The target is a transcription regulator TrmB N-terminal domain-containing protein from Chloroflexota.

Target sequence, possibly a single domain: MFGSKQGKQQRLDQYEALLAETPLTAAELAYRLGVPRSTVIRDLPLLEERGLLLSEDEEGRLHMFRRWW

Starting nanobody binder, numbered sequentially along the chain: EVQLVESGGGVVQPGGSLRLSCAASGFSEHLFWLSWVRQAPGKGPEWVSYINIRSGTTRYADSVKGRFTISRDNSKNTLYLQMNSLRPEDTALYYCAKPGYGTGGPTFDLSSQGTLVTVSS

Predicted complex (target, then binder):
Amino acid sequence: MFGSKQGKQQRLDQYEALLAETPLTAAELAYRLGVPRSTVIRDLPLLEERGLLLSEDEEGRLHMFRRWW
Amino acid sequence: EVQLVESGGGVVQPGGSLRLSCAASGFSEHLFWLSWVRQAPGKGPEWVSYINIRSGTTRYADSVKGRFTISRDNSKNTLYLQMNSLRPEDTALYYCAKPGYGTGGPTFDLSSQGTLVTVSS
């Protein structure tokens, strides 16, 4: 049910919007979206298809960058 | 925290080949991509190549396309840069780099020592 109403593209939209505001951990993203952390981990690399790259800091927070190539 | 140590640099003639290695320790499941970056004397850092750790997707700067190949051996936590048809313009200190973070836009973490490649006759 959650996936059918908030499919993959909607989740990617939410990750993008949240990470644009501030770096967050995968666990924090999972909490915000109401999905398992494993779903977030599988989803996040797909942001590259949107030209967005991620970097993890020492606290586990994900910083989002627009690709440069 | 991931730490990166480069090796394999040296002196080589134009047209030669060299293979750089980057040993990773403290590998994180959240590390998504790595790059090779080089810094020639008197110049700022120049991105060379990229690999997505999850997908295996690779990208190259135009200046090295067709000559350099980035690859990774997951069993050894090692990143490689195979450099063929080397030119004097490839002379630089080479770093394997994770993305920088913090207040700026996209940057590279170049805190390692790098490995020096000199291409000269």

Every structure here, like every gain, loss or tie, is a computational estimate rather than a measurement.

What happens when the binder takes Ser28Thr, Thr57Lys and Tyr101Pro together? Ser28 and Thr57 only graze target Glu56 and Glu48, respectively, while Tyr101 rests against target Asp57 and His63.

Result: The candidate scores below the starting design, which remains the running best. It has no reliable bound pose, so its contacts are unknown. Losing the tyrosine's packing may cost something in this background, but the three swaps cannot be separated.

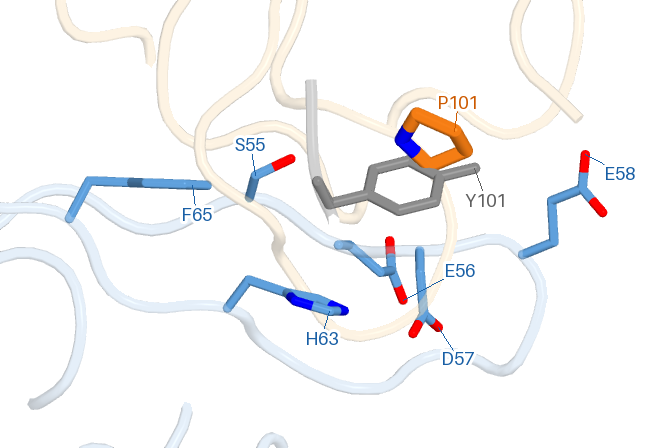
Tyr101Pro overlaid on the earlier design's pose near target Ser55 to Glu58, His63 and Phe65, with the old side chain gray, the new one orange and target residues blue. Dashes in these pictures mark polar contacts in a single prediction; the text counts only contacts that most of the models share.

How does the binder fare with Phe108Ala, at a ring that lies against target Trp68?

Result: The swap is computed to be unfavorable and is dropped. The binder cannot be placed with confidence, but alanine's methyl group is probably too small to replace an aromatic ring against the broad face of a tryptophan.

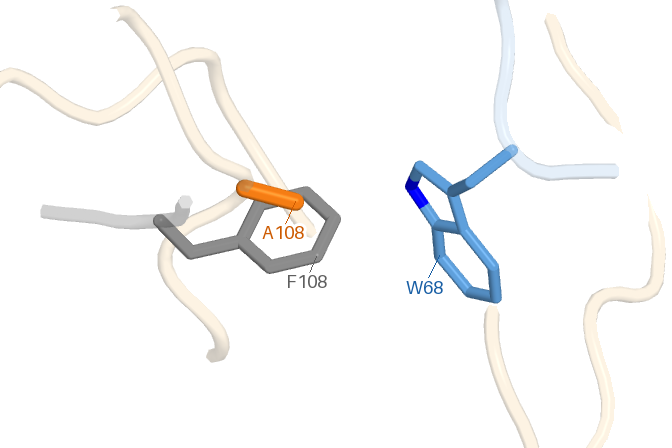
Phe108Ala beside target Trp68.

What does Thr107Ser do, at a binder position with no lasting target contact?

Result: It scores about level with the running best and is not kept. Serine makes no lasting contact either, which suggests that threonine's extra methyl group matters little here.

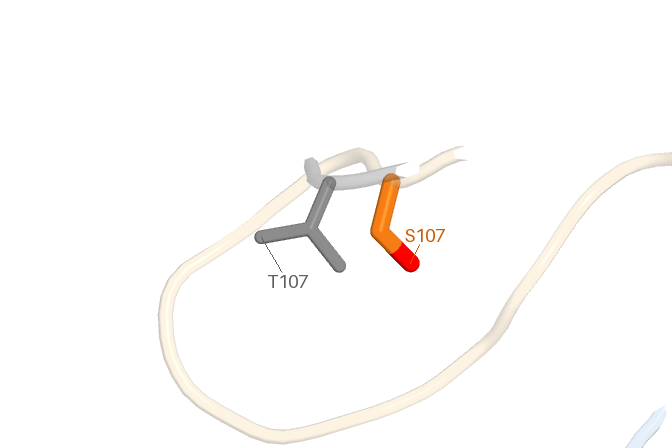
Thr107Ser, with no target residue near enough to be drawn.

What about Trp33Tyr? The binder's tryptophan hydrogen-bonds to the backbone of target Leu54 and leans on target Trp68.

Result: The swap is computed to be roughly neutral, and the starting design stays. Tyrosine gives up both of those interactions and instead packs against target Glu48, Leu53 and Leu54. Elsewhere, binder Tyr50 loses its contact with target Leu53, and binder Pro99 with target Ser55. The gains and losses plausibly cancel.

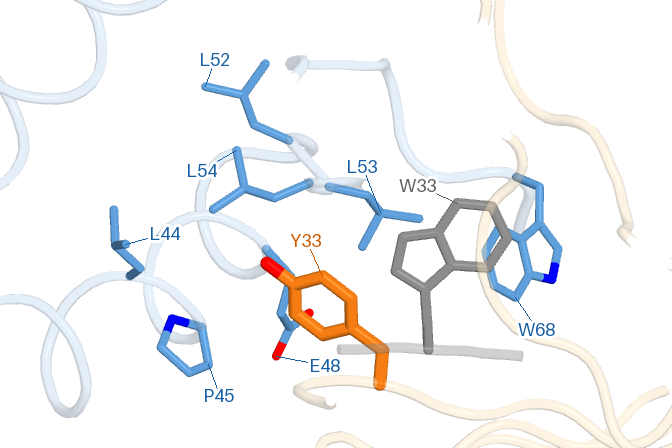
Trp33Tyr among target Leu44, Pro45, Glu48, Leu52 to Leu54 and Trp68.

How do Ser28Thr, Tyr101Pro and Gly102Arg fare as a group? Binder Ser28 brushes target Glu56, Tyr101 lies against target Asp57 and His63, and Gly102 has no consistent partner.

Result: This candidate is inferior by the score and is set aside, with no dependable pose. Proline and arginine side by side may restrict a loop that glycine leaves flexible, though no single swap can be blamed.

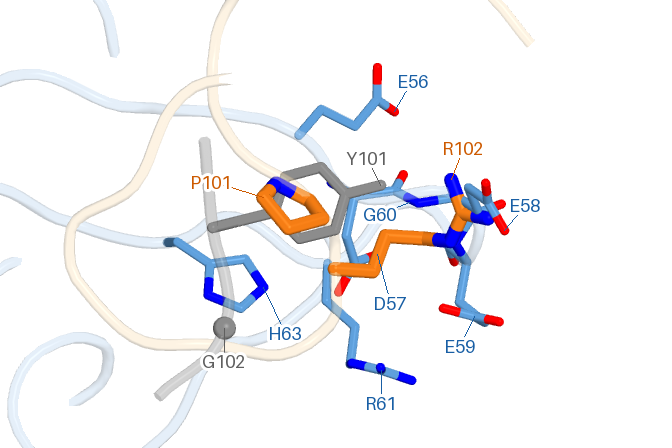
Tyr101Pro and Gly102Arg overlaid on the earlier pose, near target Glu56 to Arg61 and His63.

What follows from Trp33Lys, Pro106Val and Phe108Ser? Binder Trp33 and Phe108 both contact target Trp68, Trp33 also bonds to the target's Leu54 backbone, and Pro106 sits against target Phe65.

Result: The candidate is expected to be a much weaker binder and is discarded. No trustworthy pose emerges. Replacing two aromatic rings with a charged and a small polar side chain probably strips away much of the nonpolar surface that covers target Trp68.

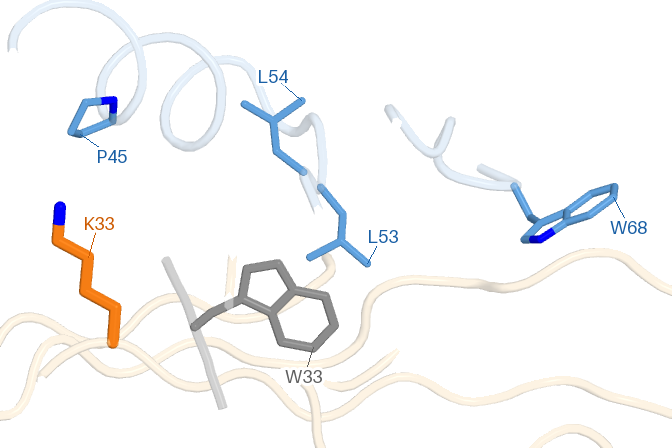
Trp33Lys with target Pro45, Leu53, Leu54 and Trp68.

What if Trp33Tyr, Thr57Lys and Tyr101Pro are combined? Binder Trp33 engages the target's Leu54 backbone and Trp68, Thr57 skims target Glu48, and Tyr101 meets target Asp57 and His63.

Result: The candidate scores far above the starting design and becomes the running best, carrying all three swaps forward. Tyr33 nestles against target Pro45, Leu53 and Leu54, and this time it hydrogen-bonds to the Leu54 backbone. Lys57 only skims target Glu48, and Pro101 just reaches target Glu56. There are apparent costs too: binder His30 loses a hydrogen bond to target Arg37, and binder Arg59 comes near the like charge of target Arg67.

Trp33Tyr alone is neutral, and the other two swaps score lower when joined by Ser28Thr, so the swaps seem to depend on one another. Perhaps a loop stiffened by proline lets the smaller ring at position 33 settle against the target's strand.

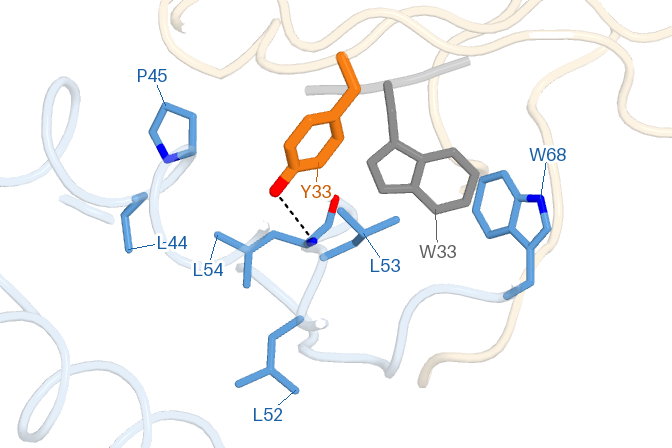
Trp33Tyr with target Leu44, Pro45, Leu52 to Leu54 and Trp68.

Where do Glu29Phe, Pro101Tyr and Gly102Arg take the binder? Glu29 forms a salt bridge with target Arg37 and contacts target Ile41, while Pro101 and Gly102 lightly touch target Glu56 and Ser55, respectively.

Result: The set is computed to be strongly unfavorable and is not adopted. Its pose is uncertain. Phenylalanine cannot form the salt bridge, and the other swaps alter the loop's flexibility and bulk, so any of them could contribute.

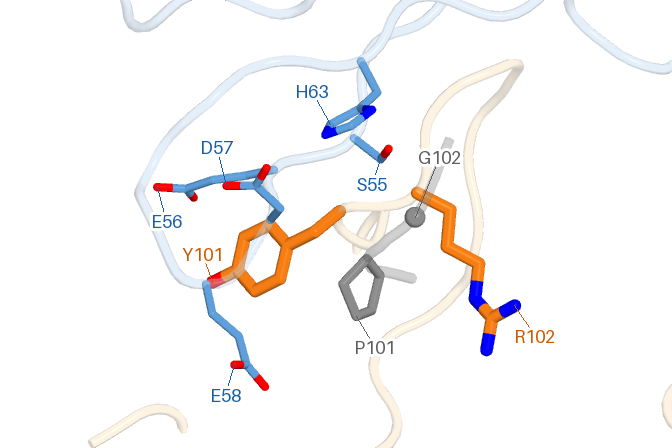
Pro101Tyr and Gly102Arg overlaid on the earlier pose, near target Ser55 to Glu58 and His63.

What does Ser28Thr do by itself, where the binder's serine makes only glancing contact with target Glu56?

Result: This candidate is superior by the score, and Thr28 joins the running best. The threonine has no stable target contact, but nearby binder His30 regains its hydrogen bond to target Arg37 and adds packing against target Ile41. The benefit therefore looks indirect. Threonine's branched side chain may steady the loop in a shape that presents the histidine better.

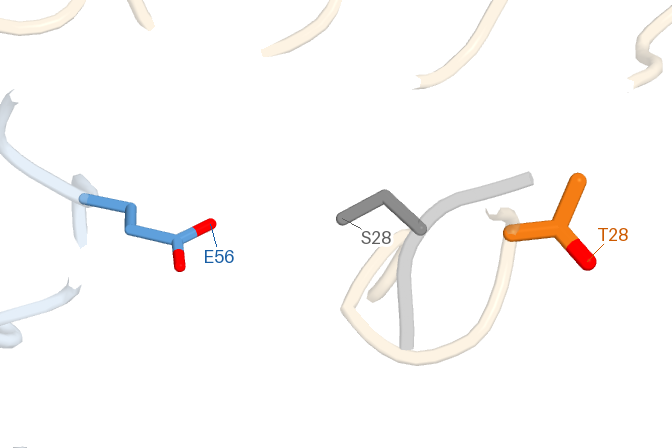
Ser28Thr near target Glu56.

How does the binder respond to Phe32Ile, Arg54Gly and Gly102Arg? Phe32 sits among target Ile41, Leu44, Pro45 and Leu54. Binder Arg54 hydrogen-bonds to the target's Arg42 backbone and lies along its Pro45 and Leu46, and the backbone of Gly102 now bonds to target Ser55.

Result: The candidate scores far below the running best and is rejected, without a credible pose. It likely loses much of its hold on the target's helical surface, since one swap shrinks a nonpolar side chain there and another removes a side chain altogether.

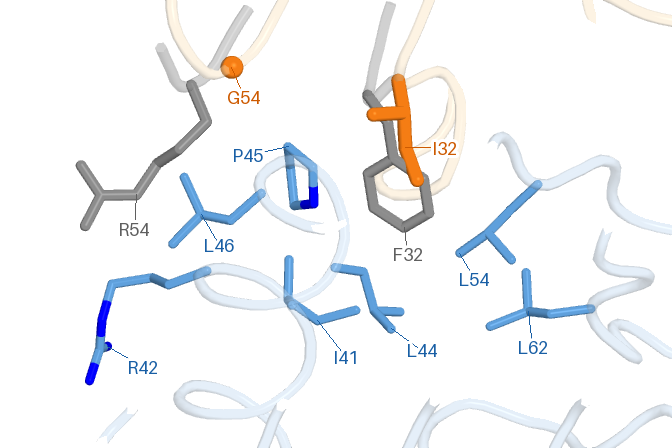
Phe32Ile and Arg54Gly with target Ile41, Arg42, Leu44 to Leu46, Leu54 and Leu62.

What comes of His30Ser, Phe32Ile and Gly102Arg? Binder His30 hydrogen-bonds to target Arg37 and Glu56 and presses against target Ile41 and Glu56. Phe32 occupies the nonpolar patch around target Leu44, and Gly102 has its backbone bond to target Ser55.

Result: A far weaker binder is expected, so the running best stands. The pose is unresolved. Serine is probably too short to span both of the histidine's hydrogen-bond partners, although the other swaps could also account for the drop.

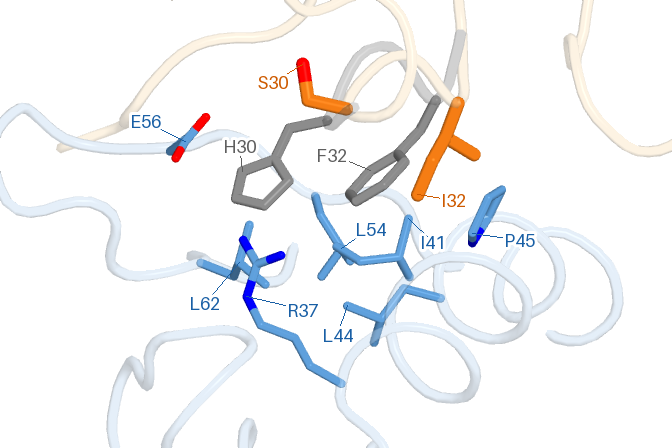
Phe32Ile and His30Ser overlaid on the earlier pose, with target Arg37, Ile41, Leu44, Pro45, Leu54 and Glu56.

What is the effect of Gly105Arg, where the binder's glycine just brushes target Phe65?

Result: The swap is computed to be highly unfavorable and is left behind. Arginine finds no steady partner on the target, and the contacts do not explain so large a fall. The loop may need a backbone shape that glycine adopts more easily than other residues.

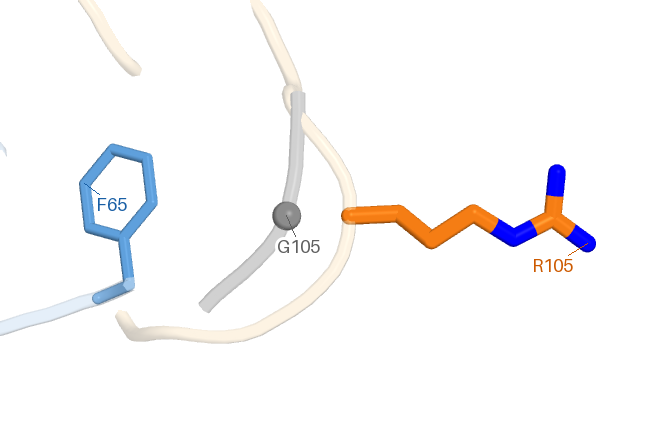
Gly105Arg near target Phe65.

How about Tyr33Leu, Ser55Asn and Arg59His in the binder? Tyr33 contacts target Pro45, Leu53 and Leu54 and bonds to the Leu54 backbone. The binder's own Ser55 grazes target Leu46 and Glu48, and Arg59 rests on target Trp69.

Result: The candidate is far inferior by the score and goes no further. With no firm pose the cause is open, but leucine has neither tyrosine's flat ring nor its hydrogen-bonding hydroxyl, and histidine has less reach than arginine.

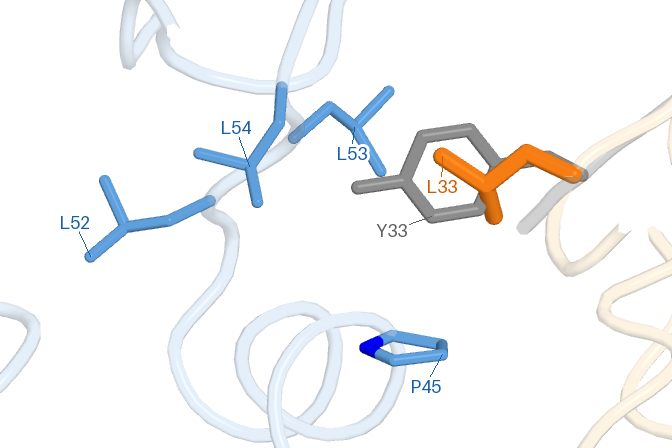
Tyr33Leu overlaid on the earlier pose, with target Pro45 and Leu52 to Leu54.

What does Phe32Ile do alone, at the binder ring that lies among target Ile41, Leu44, Pro45 and Leu54?

Result: It scores far below the running best, so phenylalanine stays. No reliable pose is found. Both side chains are nonpolar, which suggests that this patch selects for size and shape: a shorter, branched isoleucine may not fill the space. This swap could by itself explain the drops in both earlier candidates containing it, which leaves the cost of their other swaps unknown.

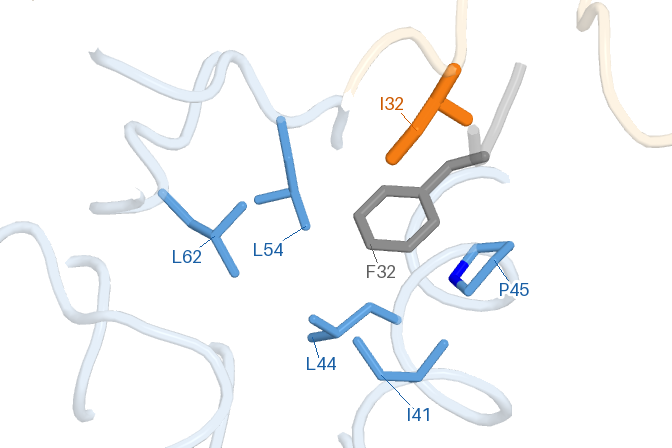
Phe32Ile among target Ile41, Leu44, Pro45, Leu54 and Leu62.

What happens with Ser35Arg, Gly100Asp and Gly104Leu? These binder positions make only faint contact with target Trp68, Ser55 and Phe65, respectively.

Result: The trio is computed to be very unfavorable and is dropped. The binder cannot be confidently positioned. A faint contact need not mean spare room, and larger side chains may crowd the interface or distort the binder's glycine-rich loop.

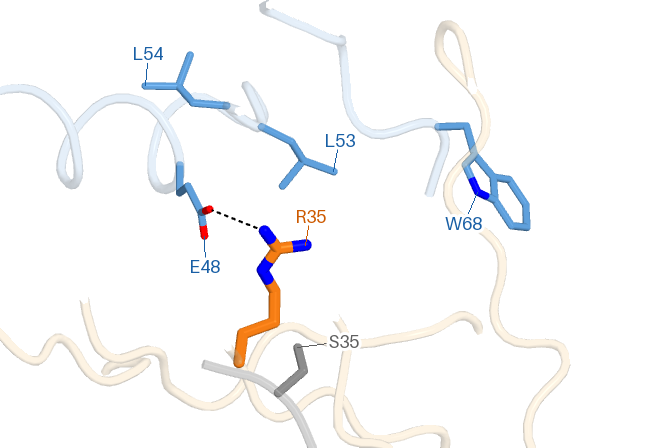
Ser35Arg with target Glu48, Leu53, Leu54 and Trp68.

How does Glu29Phe fare on its own? The binder's glutamate pairs with the charge of target Arg37 and lies against target Ile41.

Result: This candidate is expected to be a much weaker binder, and glutamate is retained. No convincing pose is available, but the lost salt bridge is the likely cause. A ring might suit target Ile41, yet it offers the arginine no opposite charge.

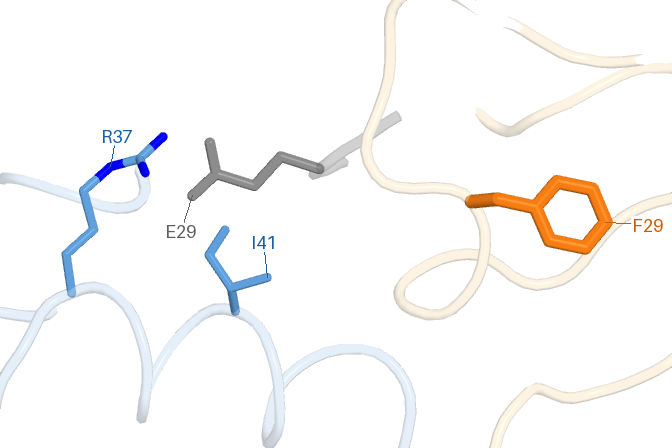
Glu29Phe overlaid on the earlier pose, beside target Arg37 and Ile41.

What do Tyr50Met, Asn52Asp and Gly102Leu bring? Binder Tyr50 and Asn52 both hydrogen-bond to target Glu48. Tyr50 also packs against target Glu48, Leu53 and Trp69, Asn52 bonds to the target's Pro45 backbone, and the Gly102 backbone bonds to target Ser55.

Result: The candidate scores far below the running best and is not kept. Its pose is undetermined. Target Glu48 probably loses two hydrogen-bond donors and faces a repelling negative charge from the aspartate, though the leucine may also play a part.

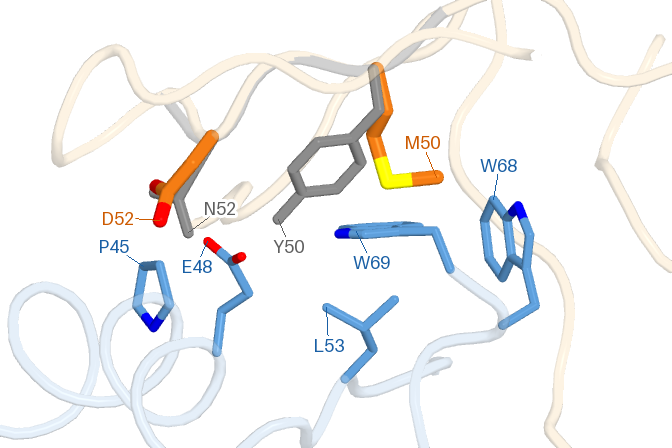
Tyr50Met and Asn52Asp overlaid on the earlier pose, with target Pro45, Glu48, Leu53, Trp68 and Trp69.

Which design is best overall? It carries Ser28Thr, Trp33Tyr, Thr57Lys and Tyr101Pro. It scores far above the start, and its interface is predicted with moderate confidence.

Final sequence: EVQLVESGGGVVQPGGSLRLSCAASGFTEHLFYLSWVRQAPGKGPEWVSYINIRSGKTRYADSVKGRFTISRDNSKNTLYLQMNSLRPEDTALYYCAKPGPGTGGPTFDLSSQGTLVTVSS

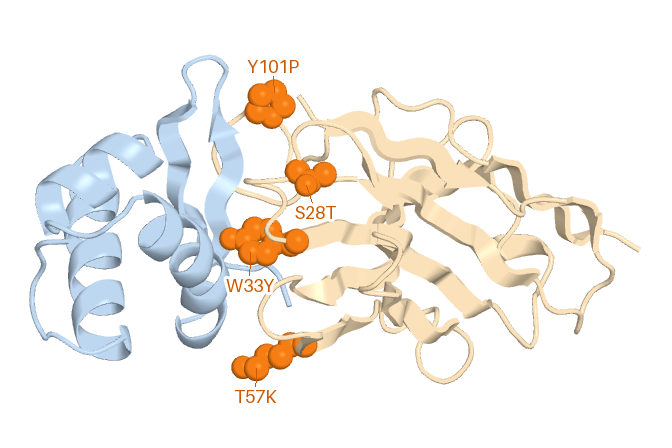
The whole final complex, with the target pale blue, the binder pale orange and the side chains that differ from the start as orange spheres.

What does this target want from a binder? The predictions favor aromatic rings on the nonpolar surface formed by target Ile41, Leu44, Pro45, Leu53 and Leu54. Binder Phe32 has the clearest support, while Tyr33 adds a hydrogen bond to the target's backbone and pays off in the company of Lys57 and Pro101. The target's Trp68 and Trp69 form a second patch, covered by binder Trp47, Tyr50, Arg59, Pro106 and Phe108, with the ring at 108 preferred over alanine.

Around these patches, the predictions favor matched polar groups: an acidic Glu29 for target Arg37, His30 between target Arg37 and Glu56, and the donors Tyr50 and Asn52 for target Glu48. The binder's long Arg54 reaches the target's Arg42 backbone. Of these, only Glu29 is tested alone. Binder Thr28 seems to help from outside the interface.

The predictions argue against trading interface rings for smaller aliphatic or polar side chains, removing the charge at binder position 29, or adding bulk at the binder's loop glycines. That warning is firmest for Gly105, since Gly100, Gly102 and Gly104 are changed only alongside other swaps.